# Variants of a minibinder for a GNAT family N-acetyltransferase

Target, a GNAT family N-acetyltransferase: MIEFRKLTIKDKIVFEEYMREWSDLEEIIPTATNYKRYSSFEDMIEIFEMRESGQEWVKNTTFFYFIDGVIIGAANIRHTLTKDLLNTGGHIGYGVGRSYRGQGYATKILQKSLAFARSIGIEKALITCDEDNIASSRVIIKNGGLEDKPYYQSNGVKSRRFWIDI

Starting binder: MTTEEARAELRRTYQEKGPSAFFQLYWKLFKEFADDPEALQSFKDLVEELGAEKFLVGHGVHE

In silico complex, binder last:
């Protein structure tokens, strides 16, 4: 059974299993799902709810992609763009657990994320990826991404920026 | 705790313990000061001053 939904307090164990998909050497993406940023799972759930209200940052919604009760990946949808999000990050950040990469799940998660973005009034979705992430840029282009000017981070790393009409 | 004391603690935490510890304290203070919009705005202003939003944004997508 496929689900694209928010976490509840009952999802603690499956979320912990999903965190094990991410090595200590790699950045957990989307950043909203990085367990290290929260004091506890319970606090993370509360903060996700607070973020949907837009009280402390832009309104944003965090979804998890489930297959038969197992988390495969996640997405964070920012309802509006800040200056930083316009440069890197965009409307939609998503990631796939290491065991599930290269199997078409990123495309599924992006498509579900675009449907949600449309439902909240976004007409042109911004999505970015690092220059060396060829697999991610292919997913974005396959889903109708049209490339805009890149953004060069202060360390010289190039972020490719794509707009999808939805 | 006053807004001024809270803001000083946020800055100290960022400098000494890094962005994860900073945001853990930040969200706790958002709950503690929920009825004080000026305090909350002061905390948001500090995020901008420190350039800390980049730790909320991440660097795009993965796979």
């Amino acid at each position: 059974m496929i689900e694209f939904r928010k976490l509840t307090i009952k999802d603690k164990i499956v979320f912990e299993e999903y965190m094990r998909e991410w090595s200590d050497l790699e950045e957990i993406i989307p950043t909203a799902t990085n367990y290290k940023r929260y004091s506890s799972f319970e606090d993370m759930i509360e903060i996700f709810e607070m973020r949907e209200s837009g009280q402390e940052w832009v309104k944003n919604t965090t979804f998890f992609y489930f297959i038969d009760g197992v988390i495969i990946g996640a997405a964070n949808i920012r309802h509006t763009l800040t200056k930083d999000l316009l440069n890197t990050g965009g409307h939609i950040g998503y990631g796939v657990g290491r065991s599930y990469r290269g199997q078409g799940y990123a495309t599924k998660i992006l498509q579900k994320s675009l449907a949600f973005a449309r439902s909240i009034g976004i007409e042109k979705a911004l999505i970015t990826c690092d220059e060396d992430n060829i697999a991610s840029s292919r997913v974005i282009i396959k889903n109708g991404g049209l490339e805009d000017k890149p953004y060069y981070q202060s360390n010289g790393v190039k972020s490719r920026r794509f707009w999808i009409d939805i | 705790m006053t807004t001024e004391e809270a803001r000083a603690e946020l800055r100290r935490t960022y400098q000494e313990k890094g962005p994860s510890a900073f945001f853990q304290l930040y969200w706790k203070l958002f709950k503690e000061f929920a009825d004080d919009p000026e305090a909350l705005q002061s905390f948001k202003d500090l995020v901008e001053e420190l350039g800390a939003e980049k730790f909320l944004v991440g660097h795009g997508v993965h796979e």

All structures and effects on binding were predicted by computation, and none was measured.

## Round 1

Changing binder tyrosine 26 to glutamine was strongly favored by the calculation, and this variant became the working design. Gln26 kept the hydrogen bond to the backbone of target Glu56 and also lay against target Met50. Binder Phe23 and Phe30 gained contacts nearby while Gln24 lost some, suggesting that the slimmer side chain let helix 2 settle differently.

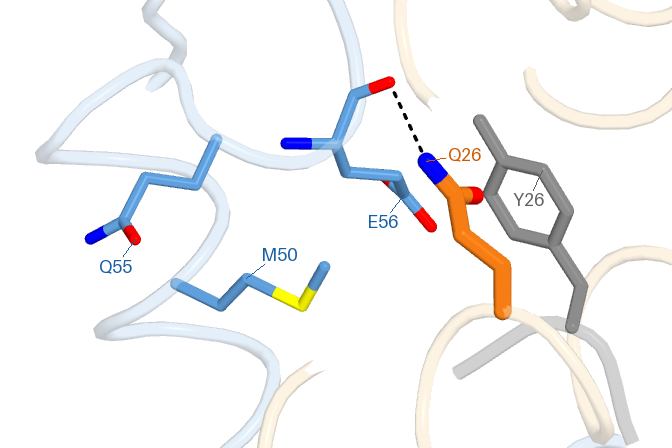
Tyrosine 26 (gray) to glutamine (orange), with target Met50, Gln55 and Glu56 (blue). Dashes in these pictures mark polar contacts in a single prediction; the text counts only contacts that most of the models share.

## Round 2

With binder glutamine 24 changed to isoleucine, the design ranked far lower and was set aside. Gln24 had only grazed target Arg37, and the variant could not be placed reliably, so the contacts did not explain the loss.

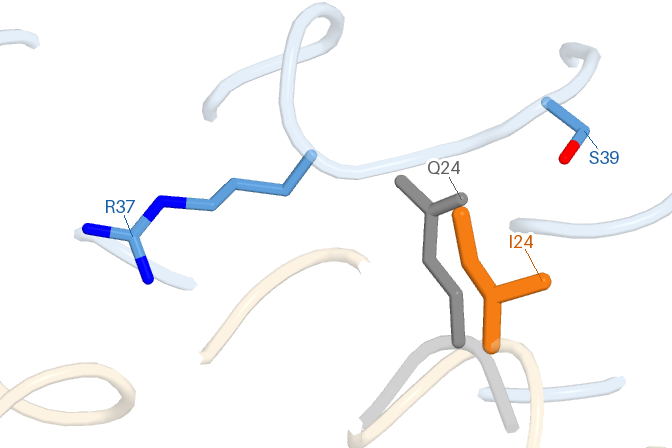
Glutamine 24 to isoleucine, with target Arg37 and Ser39.

## Round 3

Two binder changes, phenylalanine 55 to tyrosine and valine 61 to alanine, together increased predicted affinity and were carried forward. Tyr55 retained the contacts with target Arg37. Whereas Val61 had merely brushed the target, Ala61 rested against its Tyr94 and formed backbone hydrogen bonds with its Thr128 and Ser136. A smaller side chain may have let the tail approach more closely, although neither change was tested alone.

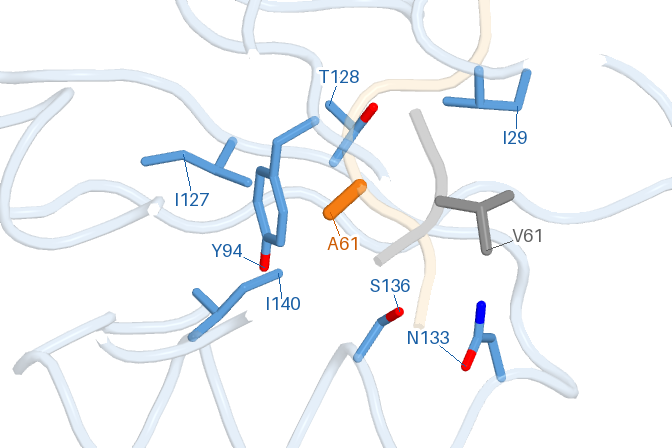
Valine 61 to alanine, with target Tyr94, Thr128, Asn133 and Ser136.

## Round 4

Shortening binder glutamate 53 to aspartate was computed to be unfavorable and was not kept. Asp53 still touched target Trp57 but lost the hydrogen bonds to target Trp57 and Thr82, while remaining near the like charge of target Asp84. The shorter reach probably weakened this patch.

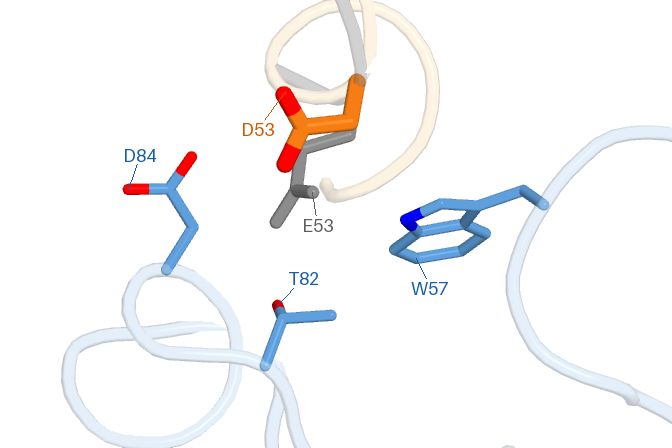
Glutamate 53 to aspartate, with target Trp57, Thr82 and Asp84.

## Round 5

The change of binder glutamate 63 to alanine ranked about the same, leaving the working design unaltered. Ala63 hydrogen-bonded to target Gly102 through its own backbone and touched target Ala135 instead of Ala106. The acidic side chain thus appeared dispensable.

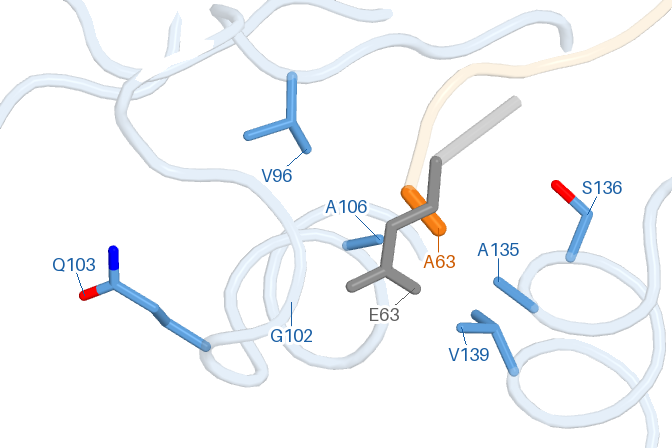
Glutamate 63 to alanine, with target Gly102, Ala106 and Ala135.

## Round 6

Predicted affinity decreased sharply when binder lysine 54 was changed to tyrosine, so lysine stayed. Lys54 had formed a salt bridge with target Asp84, which a neutral ring cannot reproduce. That loss may have contributed, but the variant gave no dependable model to inspect.

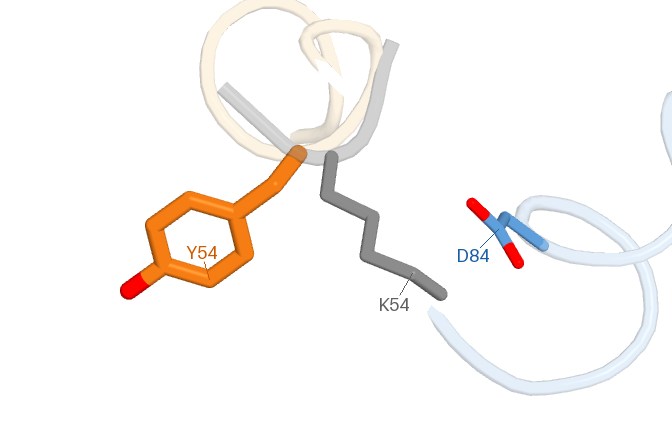
Lysine 54 to tyrosine, with target Asp84.

## Round 7

The calculation strongly disfavored changing binder tryptophan 27 to isoleucine, and the change was dropped. Trp27 had nestled against target Tyr38, Ile47 and Met50 and hydrogen-bonded to target Glu56. The variant's placement was uncertain, but isoleucine lacks both the broad ring and the hydrogen-bond donor that this site seemed to use.

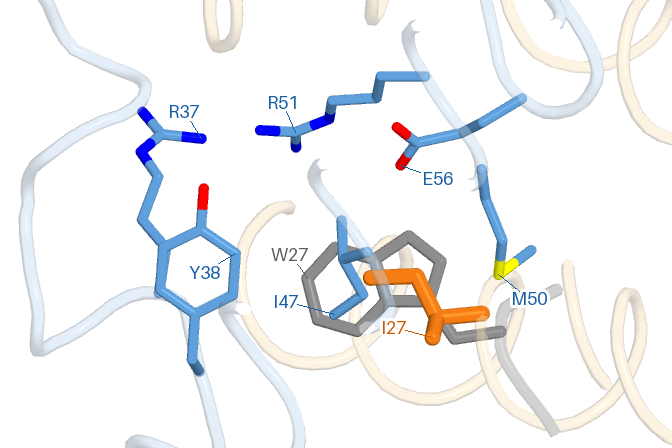
Tryptophan 27 to isoleucine, with target Tyr38, Ile47, Met50 and Glu56.

## Round 8

A binder combining glutamine 26 to lysine with glycine 60 to tyrosine was predicted to bind far worse and was discarded. Lys26 formed a salt bridge with target Glu56 but gave up the bond to its backbone and the contact with target Met50. Gly60 had scarcely met the target, whereas Tyr60 pressed against a patch including its Tyr94, Ile127 and Cys129. The new contacts evidently did not compensate, and either change could have caused the loss.

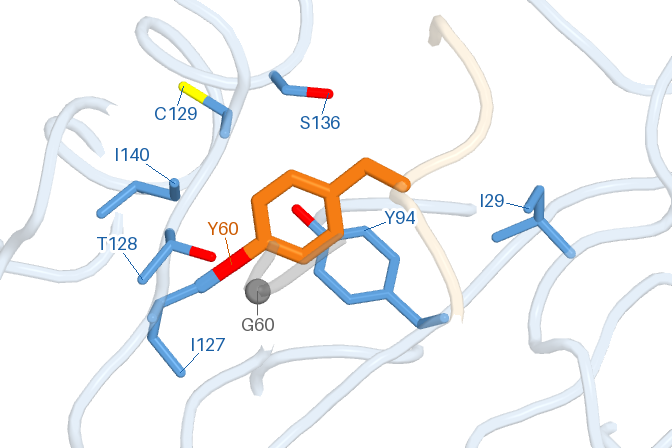
Glycine 60 to tyrosine, with the old binder laid onto the new pose near target Tyr94, Ile127 and Cys129.

## Round 9

Binder lysine 44 to tyrosine ranked far lower and was not adopted. Lys44 had hydrogen-bonded to the backbone of target Gly54 and lain along target Trp57. A rigid ring may fit there less readily than a flexible chain ending in an amine, though no reliable complex emerged.

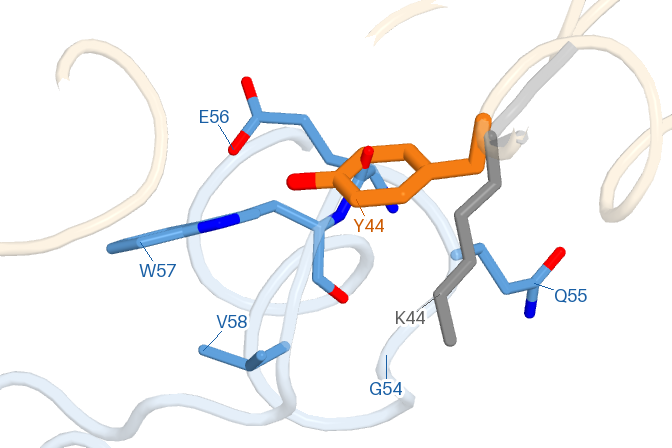
Lysine 44 to tyrosine, laid onto the earlier design's pose, with target Gly54 and Trp57.

## Round 10

Changing binder phenylalanine 23 to leucine and valine 47 to methionine was computed to be highly unfavorable, and neither was retained. Position 23 switched from target Glu56 to Arg37, while position 47 lost target Trp57 and found no steady partner. Binder Gln26 also lost its hydrogen bond, hinting at a shift of helix 2 that could not be assigned to either change.

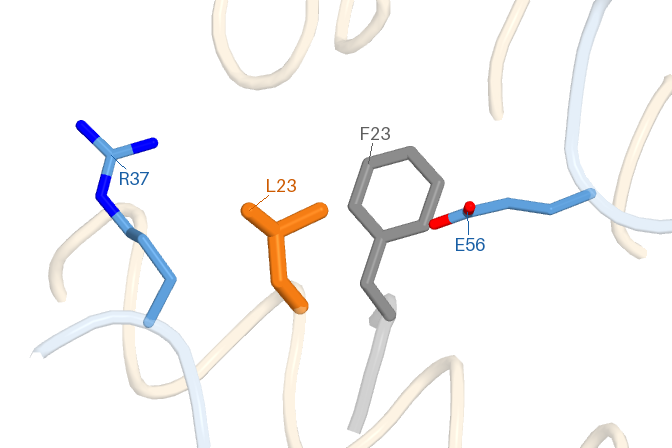
Phenylalanine 23 to leucine, with target Arg37 and Glu56.

## Round 11

Binder leucine 56 to phenylalanine greatly decreased predicted affinity, so leucine remained. Phe56 kept the contacts with target Glu56 and Trp57 and added backbone hydrogen bonds to target Thr31 and Arg78. However, binder Gln26 parted from target Glu56, and binder Trp27 from target Tyr38. The larger ring plausibly disturbed the seating of helix 2.

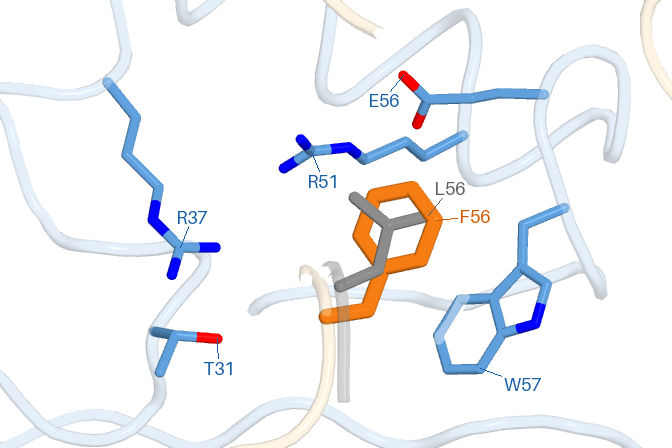
Leucine 56 to phenylalanine, with target Thr31, Glu56 and Trp57.

## Round 12

Together, binder lysine 44 to arginine and alanine 61 to isoleucine were strongly disfavored and were left out. Arg44 preserved the bond to target Gly54 but moved from target Trp57 to Gln55 and Glu56. Ile61 lost the backbone bonds to target Thr128 and Ser136 and, like valine earlier, only skimmed the surface. The two effects could not be separated.

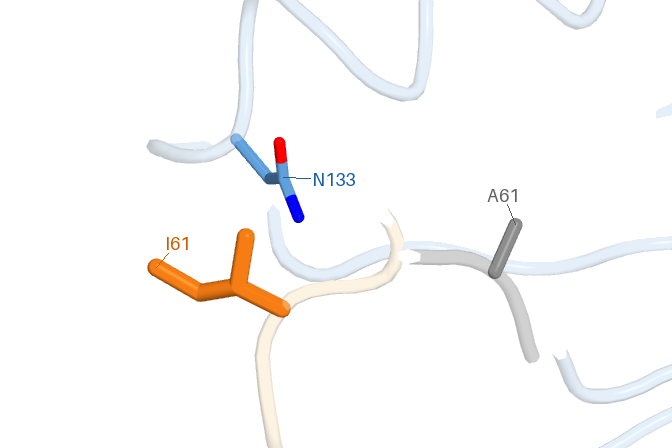
Alanine 61 to isoleucine, with the old binder laid onto the new pose near target Asn133.

## Round 13

Changing binder histidine 59 to glutamate and glutamate 63 to lysine was computed to be roughly neutral, and the working design stood. His59 had hydrogen-bonded to target Asp130, whereas Glu59 faced the like charges of target Glu27 and Asp130. Lys63 lost the bonds to target Gly102 and Ser136. These apparent penalties had little effect, suggesting that both positions contributed little.

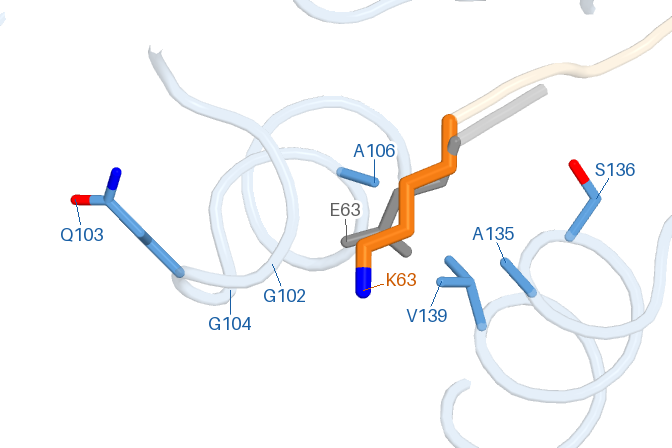
Glutamate 63 to lysine, with target Gly102, Ala106 and Ser136.

## Round 14

With lysine 44 changed to serine, the binder was predicted to bind far worse, and lysine was again retained. The complex could not be modelled with confidence. Serine was presumably too short to reach target Gly54 and cover Trp57 as lysine had.

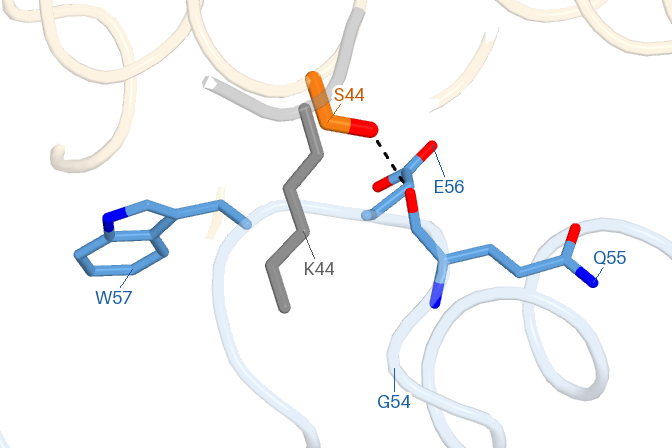
Lysine 44 to serine, with target Gly54 and Trp57.

## Round 15

Binder phenylalanine 30 to isoleucine ranked higher and entered the working design. Ile30 kept the contacts with target Met50 and Gln55 and added Glu56, while binder Lys31 reached target Met50. The compact hydrophobic side chain may have allowed a closer fit.

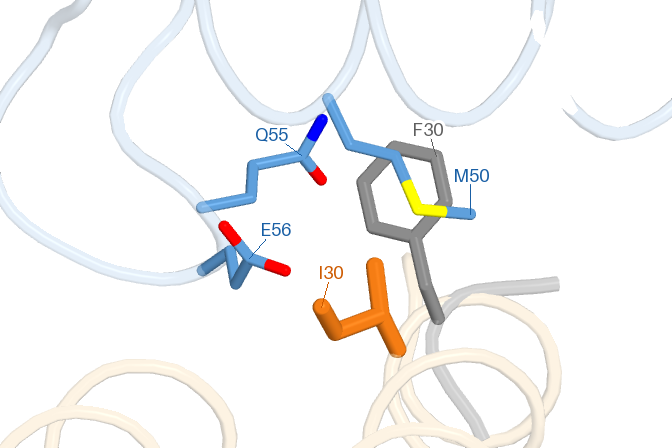
Phenylalanine 30 to isoleucine, with target Met50, Gln55 and Glu56.

## Round 16

Binder glutamate 53 to aspartate, paired with glutamate 63 to aspartate, left the ranking essentially unchanged and was not carried forward. Asp53 again lost the hydrogen bond to target Thr82, and Asp63 exchanged a backbone bond to target Ser136 for contact with Ala106. Binder Glu48 now touched target Thr82, possibly offsetting the cost seen in round 4.

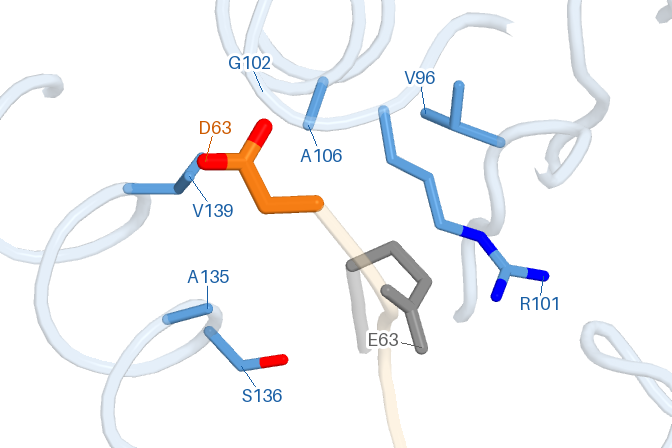
Glutamate 63 to aspartate, with target Ala106 and Ser136.

## Final design and target preferences

The best design overall came from round 15: MTTEEARAELRRTYQEKGPSAFFQLQWKLIKEFADDPEALQSFKDLVEELGAEKYLVGHGAHE

It ranked far above the start and had a confidently predicted interface. It carried tyrosine 26 to glutamine, phenylalanine 30 to isoleucine, phenylalanine 55 to tyrosine and valine 61 to alanine.

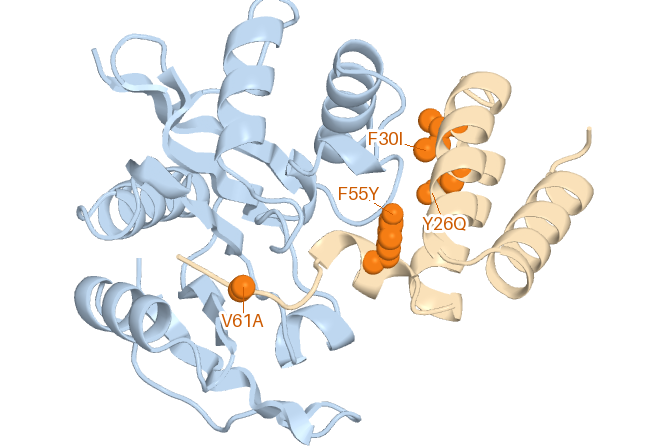
The final complex, with the target pale blue, the binder pale orange and side chains differing from the start as orange spheres.

The predictions favored a binder centered on the target surface around Met50, Glu56 and Trp57. On binder helix 2, this meant a large aromatic hydrogen-bond donor at 27, glutamine at 26 to engage the target backbone, and a compact hydrophobic residue at 30. Against target Trp57, they favored lysine at binder position 44, leucine over phenylalanine at 56 and, less consistently, glutamate at 53. Lysine was preferred to tyrosine at 54, although its contact with target Asp84 did not persist. Tyrosine at 55 and alanine at 61 were favored as a pair, while 59 and 63 tolerated the changes tried.

The calculations argued against isoleucine at binder positions 24 and 27, against tyrosine or serine at 44 and, from paired changes only, against bulk at 60 and 61. They also disfavored variants that gained local contacts while losing the hydrogen bond from binder position 26 to the backbone of target Glu56.